The starting design is a 93-residue helical minibinder modelled against the ribosome-associated translation inhibitor RaiA from the Patescibacteria group, whose sequence here may represent a single domain. All structures are computed, and every effect on binding is judged from them rather than measured.

Target sequence: MNINIKGTGIELIPEIYNYLSKKLSALGKFVTDDDTGACANVEIGKTTNKQKNGEIFFTEINFTVRGIDSRVKAYGDSLMSSMDKAKDLALEKLRTEKDKLTSH

Starting design: SKREILKEAAEKVLKASKKDLEKAVKDFIKTYKKIKKEDPDLEDEAKVILHLIFKNLEAFVEYYEELKDEEGISEEVIAIYVYAKRQIEKALN

The two are predicted to dock like this:
């Protein structure tokens, strides 16, 4: 699965980029080897909206698996919490889509 | 495990209120220095986490500076975050 990460309002130095990419590799759990077009475009950064609860970080994941495009977005009080929440939302969508394909 | 201790210390920094932030940062830096000395397998991960904490604190300093007159954020709160950011930055050198 090809994973691309973009920082918004926050510089992603190579060490951070590699660390986040490794964590996001979990998205490949529900991707089969024959899905060579599977990809995820991840935007992680600081929101411009005032979040009164201090959740000033966001992660948005746009992903294509089995030719189906999906999008999730989450907010958090840290870069990692927003990313972990968005990753969990994406994994739940991927699990649900897999279950639909195998239900009978 | 030492990885679990590192992650727990980092989480305490990231979730700390203003009252707890200085202690959480001191405890994390102590954990980082111990790993750097004793566990080379975790040093790279610990350093990346130190960078992530720096970026988080930097973002909150900017956020509070923008809100200080509107939300009643005191200069003392901002100074707490600036000091914490500088301590993390010093550990990165």
């Amino acid at each position: 699965m090809n994973i691309n990460i973009k920082g918004t309002g926050i510089e992603l130095i190579p060490e951070i980029y590699n660390y986040l990419s490794k964590k996001l590799s979990a998205l490949g759990k529900f991707v089969t080897d024959d899905d060579t077009g599977a990809c995820a475009n991840v935007e992680i950064g600081k929101t411009t909206n005032k979040q009164k609860n201090g959740e000033i970080f966001f992660t948005e994941i746009n992903f294509t698996v089995r030719g189906i495009d999906s999008r999730v977005k989450a907010y958090g009080d840290s870069l990692m919490s927003s990313m972990d929440k968005a990753k969990d939302l994406a994994l739940e969508k991927l699990r649900t889509e897999k279950d639909k394909l195998t239900s009978h | 495990s030492k990885r679990e201790i590192l992650k727990e210390a980092a989480e305490k920094v990231l979730k700390a209120s203003k009252k707890d932030l200085e202690k959480a940062v001191k405890d994390f830096i102590k954990t980082y220095k111990k790993i750097k000395k004793e566990d080379p397998d975790l040093e790279d991960e610990a350093k990346v986490i130190l960078h992530l904490i720096f970026k988080n604190l930097e973002a909150f300093v900017e956020y509070y500076e923008e809100l200080k007159d509107e939300e009643g954020i005191s200069e003392e709160v901002i100074a707490i975050y600036v000091y914490a950011k500088r301590q993390i930055e010093k550990a990165l050198n």

The binder lays its third helix across the target. Binder E45, V48, H51 and L52 cover a largely hydrophobic patch formed by target I13, E15, I16, Y19 and M80. Midway along, binder N56 hydrogen-bonds to the backbone of target L79, while binder A59 and F60 meet target F57. Farther on, binder Y63 reaches the target loop around Q51, and binder E62 and E70 form salt bridges with target K46 and K50, respectively.

The first step, E45->D, is predicted to weaken binding greatly. Binder E45 rests against the ring of target Y19, whereas aspartate, one methylene shorter, keeps no stable contact. Binder K55 also parts from target I10. Since the charge is unchanged, reach probably matters here.

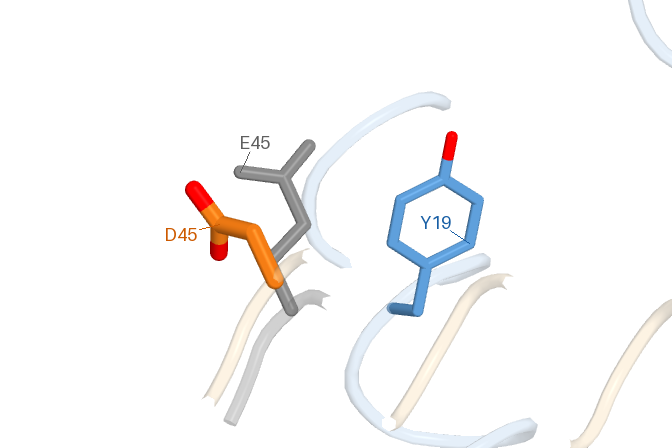
Binder E45->D beside target Y19, with the old side chain gray, the new one orange and target residues blue, as in all close-ups. Here and below, any dashes link polar atoms that lie close in one sampled model; some don't hold up in repeat predictions, and the text doesn't count them.

With V48->F, predicted binding weakens sharply. Binder V48 fits against target E15 and Y19, but the phenylalanine variant cannot be placed reliably on the target. An aromatic ring may be too large for the space between the two helices.

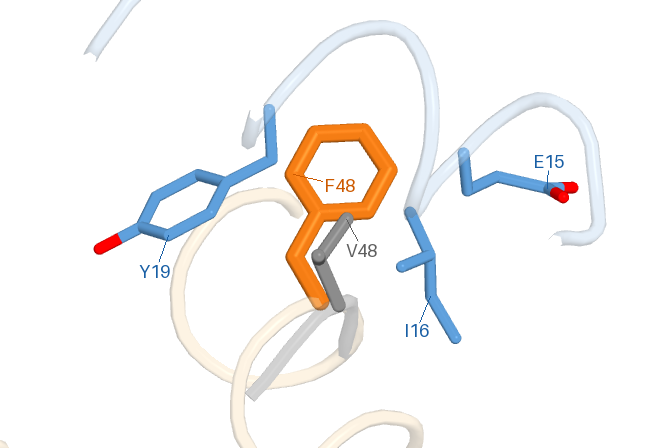
Binder V48->F with target E15, I16 and Y19.

Pairing L52->V with L67->K is also predicted to weaken binding greatly. Binder L52 lies among target I16, Y19 and M80, and binder L67 against target K50; the variant has no dependable binding position. Valine may underfill the hydrophobic patch and lysine may repel K50, but the effects cannot be separated.

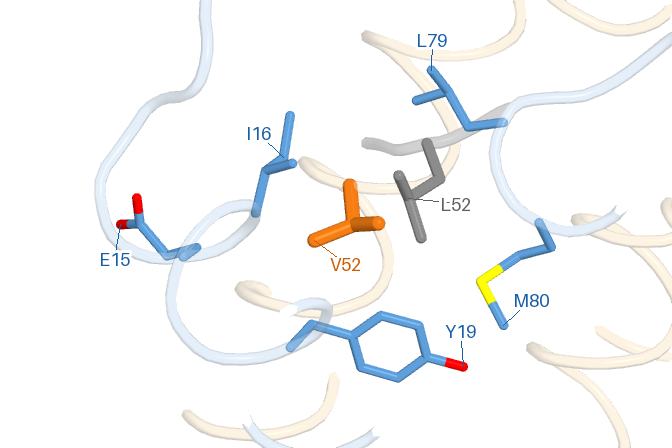
Binder L52->V with target E15, I16, Y19, L79 and M80.

Y63->R is predicted to leave binding much weaker. The tyrosine hydrogen-bonds to the backbone of target Q51 and leans on target I56, while with arginine the complex is uncertain. Arginine can donate hydrogen bonds, but it lacks the rigid ring and brings positive charge to a lysine-rich loop, either of which could explain the loss.

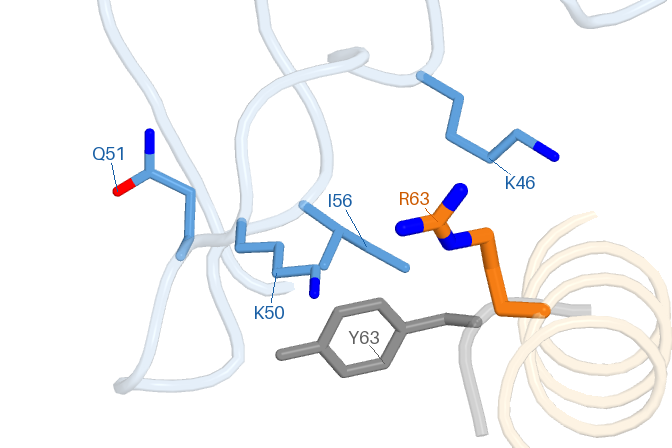
Binder Y63->R, overlaid on the earlier design's pose, with target K46, K50, Q51 and I56.

For E70->Y, the prediction is a large weakening of binding. The salt bridge to target K50 gives way to a glancing contact, and binder L67 loses K50 too. Binder K7 moves away from the like-charged target K23, evidently without making up the difference. A neutral ring seems a poor substitute for the carboxylate.

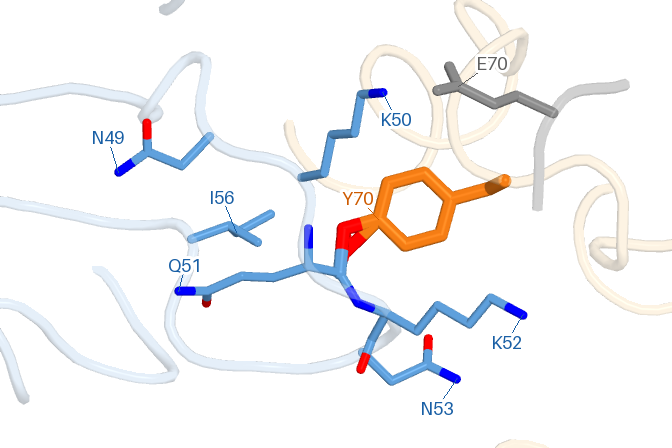
Binder E70->Y, with the old binder overlaid on the new pose, near target K50 and its loop neighbours.

Together, L52->Q and L67->I are predicted to weaken binding severely. The leucines' contacts with the hydrophobic patch and target K50 give way to an unresolved interface. A polar amide is plausibly ill suited to target I16 and M80, although the change at binder position 67 may contribute.

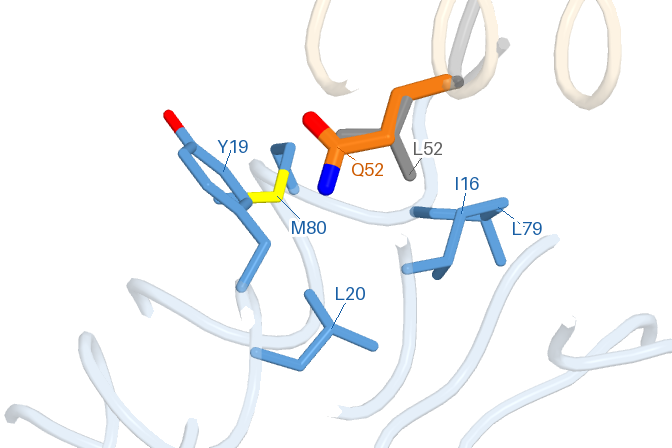
Binder L52->Q, overlaid on the earlier design's pose, with target I16, Y19, L20, L79 and M80.

N56->F is predicted to weaken binding substantially. Binder N56 nestles against target F57 and S78 and hydrogen-bonds to the L79 backbone. Phenylalanine is bulkier and its side chain cannot make that bond, which may be why no reliable complex emerges.

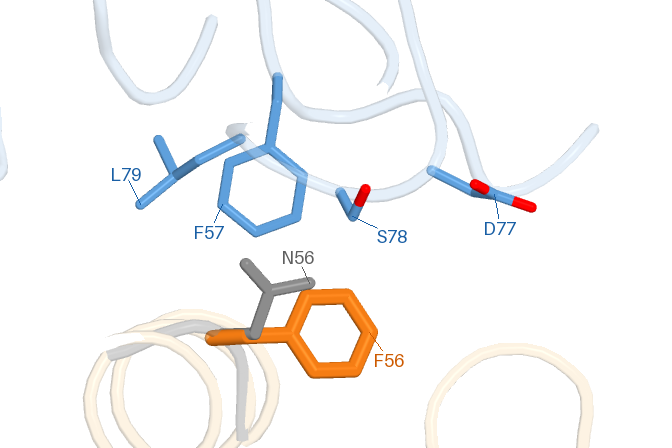
Binder N56->F, overlaid on the earlier design's pose, with target F57, D77, S78 and L79.

At the same position, N56->K gives far weaker predicted binding. Again the binder has no well-defined placement. Lysine is polar but long and charged, so the site appears to need the compact shape and hydrogen-bonding geometry of asparagine.

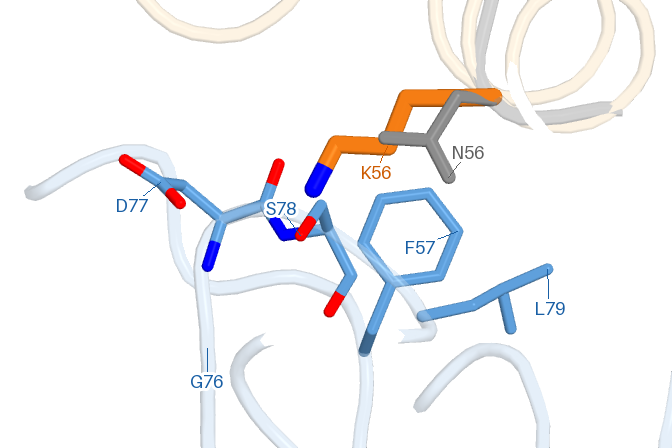
Binder N56->K, overlaid on the earlier design's pose, with target F57, G76, D77, S78 and L79.

Combining E45->D with L67->V is predicted to weaken binding greatly. This time the aspartate trades target Y19 for a salt bridge with target K22, while the valine only grazes target K50, and binder K55 again loses target I10. The new ion pair does not rescue the design, and both aspartate variants lack the Y19 contact.

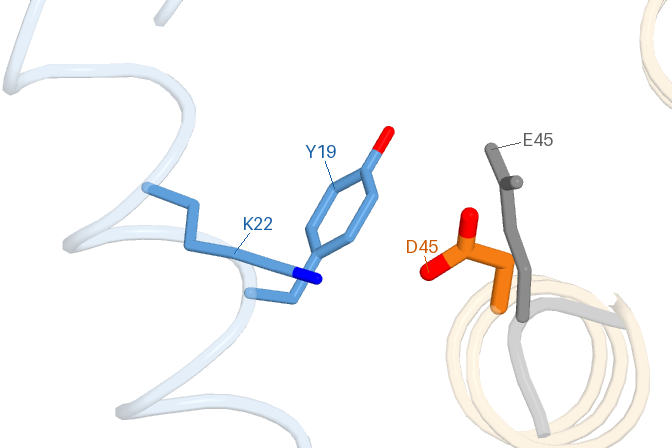
Binder E45->D with target Y19 and K22.

The pair A10->M and K55->Y is predicted to strengthen binding. Binder position 10 makes no lasting target contact with either side chain. At position 55, lysine touches target I10, whereas tyrosine hydrogen-bonds to the backbone of target E11 and lies against target I16 and L79. Target I16 gains binder V48 and loses binder L52, and the K7 and L67 contacts drop away. A ring that covers hydrophobic surface while anchoring its hydroxyl is a plausible explanation, but neither change is tested alone. Both are carried forward in the best design so far.

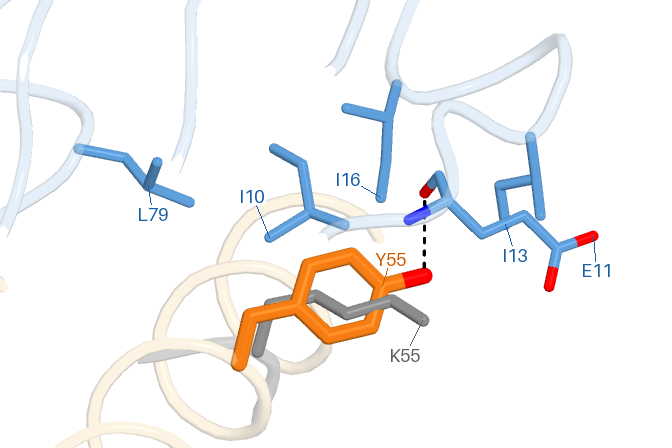
Binder K55->Y with target I10, E11, I13, I16 and L79.

On this new background, L52->K is predicted to weaken binding drastically. The leucine now contacts target Y19 and M80, and with lysine the binding position becomes uncertain. Burying a charge against these side chains is probably costly.

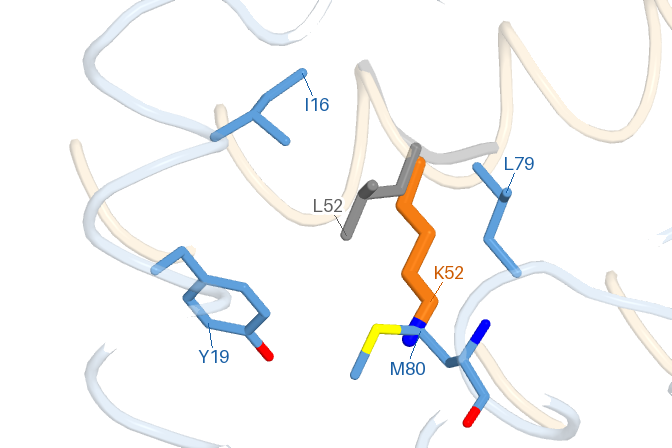
Binder L52->K, overlaid on the earlier design's pose, with target I16, Y19, L79 and M80.

Much weaker binding is likewise predicted for L52->G. No reliable complex forms once the side chain facing target Y19 and M80 is removed, and glycine may also loosen the helix. All the variants at this position are consistent with a need for leucine's hydrophobic bulk.

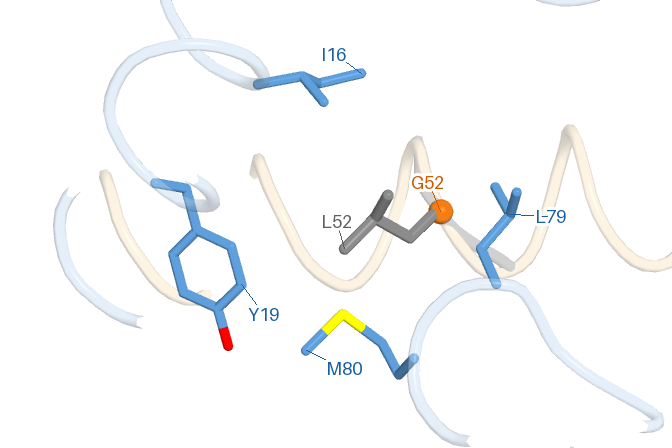
Binder L52->G, overlaid on the earlier design's pose, with target I16, Y19, L79 and M80.

A59->G is predicted to strengthen binding. Alanine presses against target K46 and F57, whereas glycine only brushes these and target I56. Meanwhile, binder E58 gains a salt bridge with target K46 and binder Y63 settles against target Q51, though binder Y55 loses target I16. Removing the methyl group may let the helix seat better, outweighing glycine's usual cost to helix stability. The change joins the best design so far.

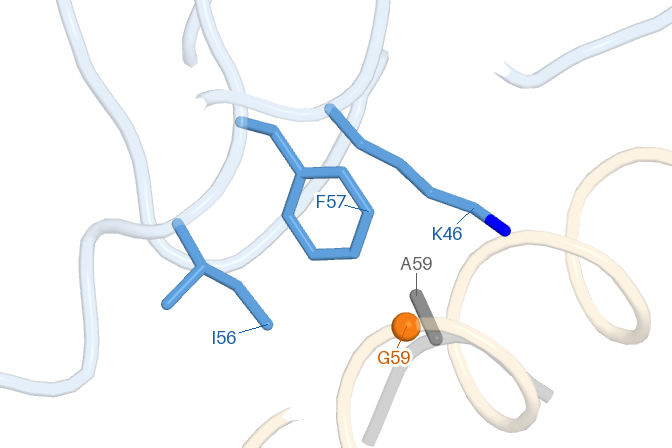
Binder A59->G with target K46, I56 and F57.

With V48->A, binding is predicted to strengthen further. Alanine keeps valine's contacts with target E15, I16 and Y19. Binder L14 now reaches target M80, and binder D44 meets target E15 despite their like charges. Taken with the phenylalanine result, this suggests a tight space where a small side chain allows a closer approach. The alanine is kept.

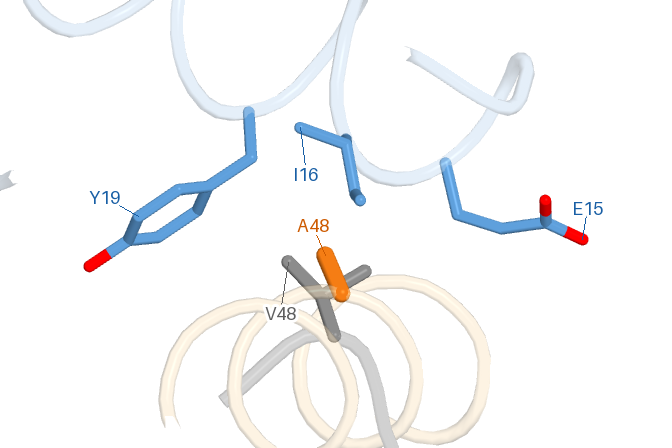
Binder V48->A with target E15, I16 and Y19.

K18->A leaves predicted binding about the same. Neither side chain at this position in the binder's second helix engages the target, and the loss of binder L14's contact with target M80 has little apparent effect. The change is not retained.

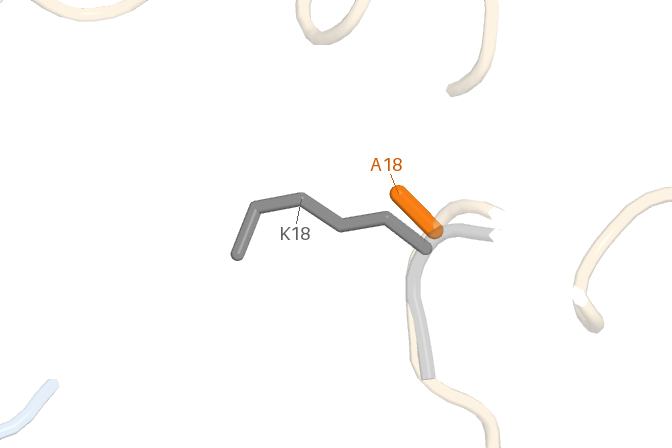
Binder K18->A, with no target residue close enough to be drawn.

Made together, D44->S and H51->Y produce no clear change in predicted binding. Serine removes the like-charge pairing with target E15 but also most of the contact, while tyrosine meets target I13 and I16 just as histidine does. The changes may each be neutral or may offset each other, and neither is kept.

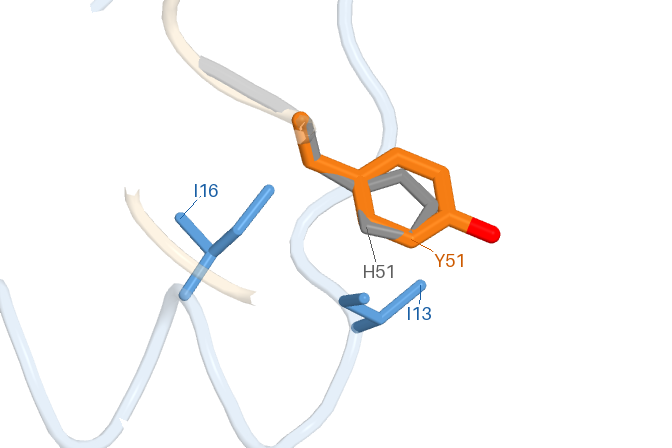
Binder H51->Y with target I13 and I16.

The best design overall carries A10->M, V48->A, K55->Y and A59->G. Its modelled interface is well defined, and it is predicted to bind far more strongly than the starting design.

Final design: SKREILKEAMEKVLKASKKDLEKAVKDFIKTYKKIKKEDPDLEDEAKAILHLIFYNLEGFVEYYEELKDEEGISEEVIAIYVYAKRQIEKALN

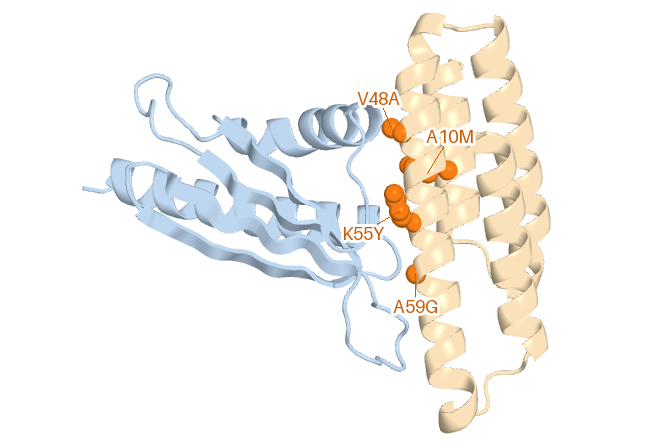
The whole final complex, with the target pale blue, the binder pale orange and side chains that differ from the start as orange spheres.

For this target, the predictions favor a closely seated helix with small residues at binder positions 48, facing target E15, I16 and Y19, and 59, facing target F57. Around them, they favor leucine at 52 on the hydrophobic patch, glutamate at 45 to reach target Y19, and aromatic rings at 51 and 60. Binder N56 and Y63 supply hydrogen bonds to the target's backbone, as does Y55, whose benefit is seen only alongside M10. Acidic residues suit the target's lysines: binder E58 and E62 pair with K46, and binder E71 with K52. Glutamate is also preferred to tyrosine at 70, although its bridge to target K50 is absent from the final model. The predictions disfavor a large ring at 48, a shortened acid at 45, a charged or missing side chain at 52, a bulky or long one at 56, and arginine at 63.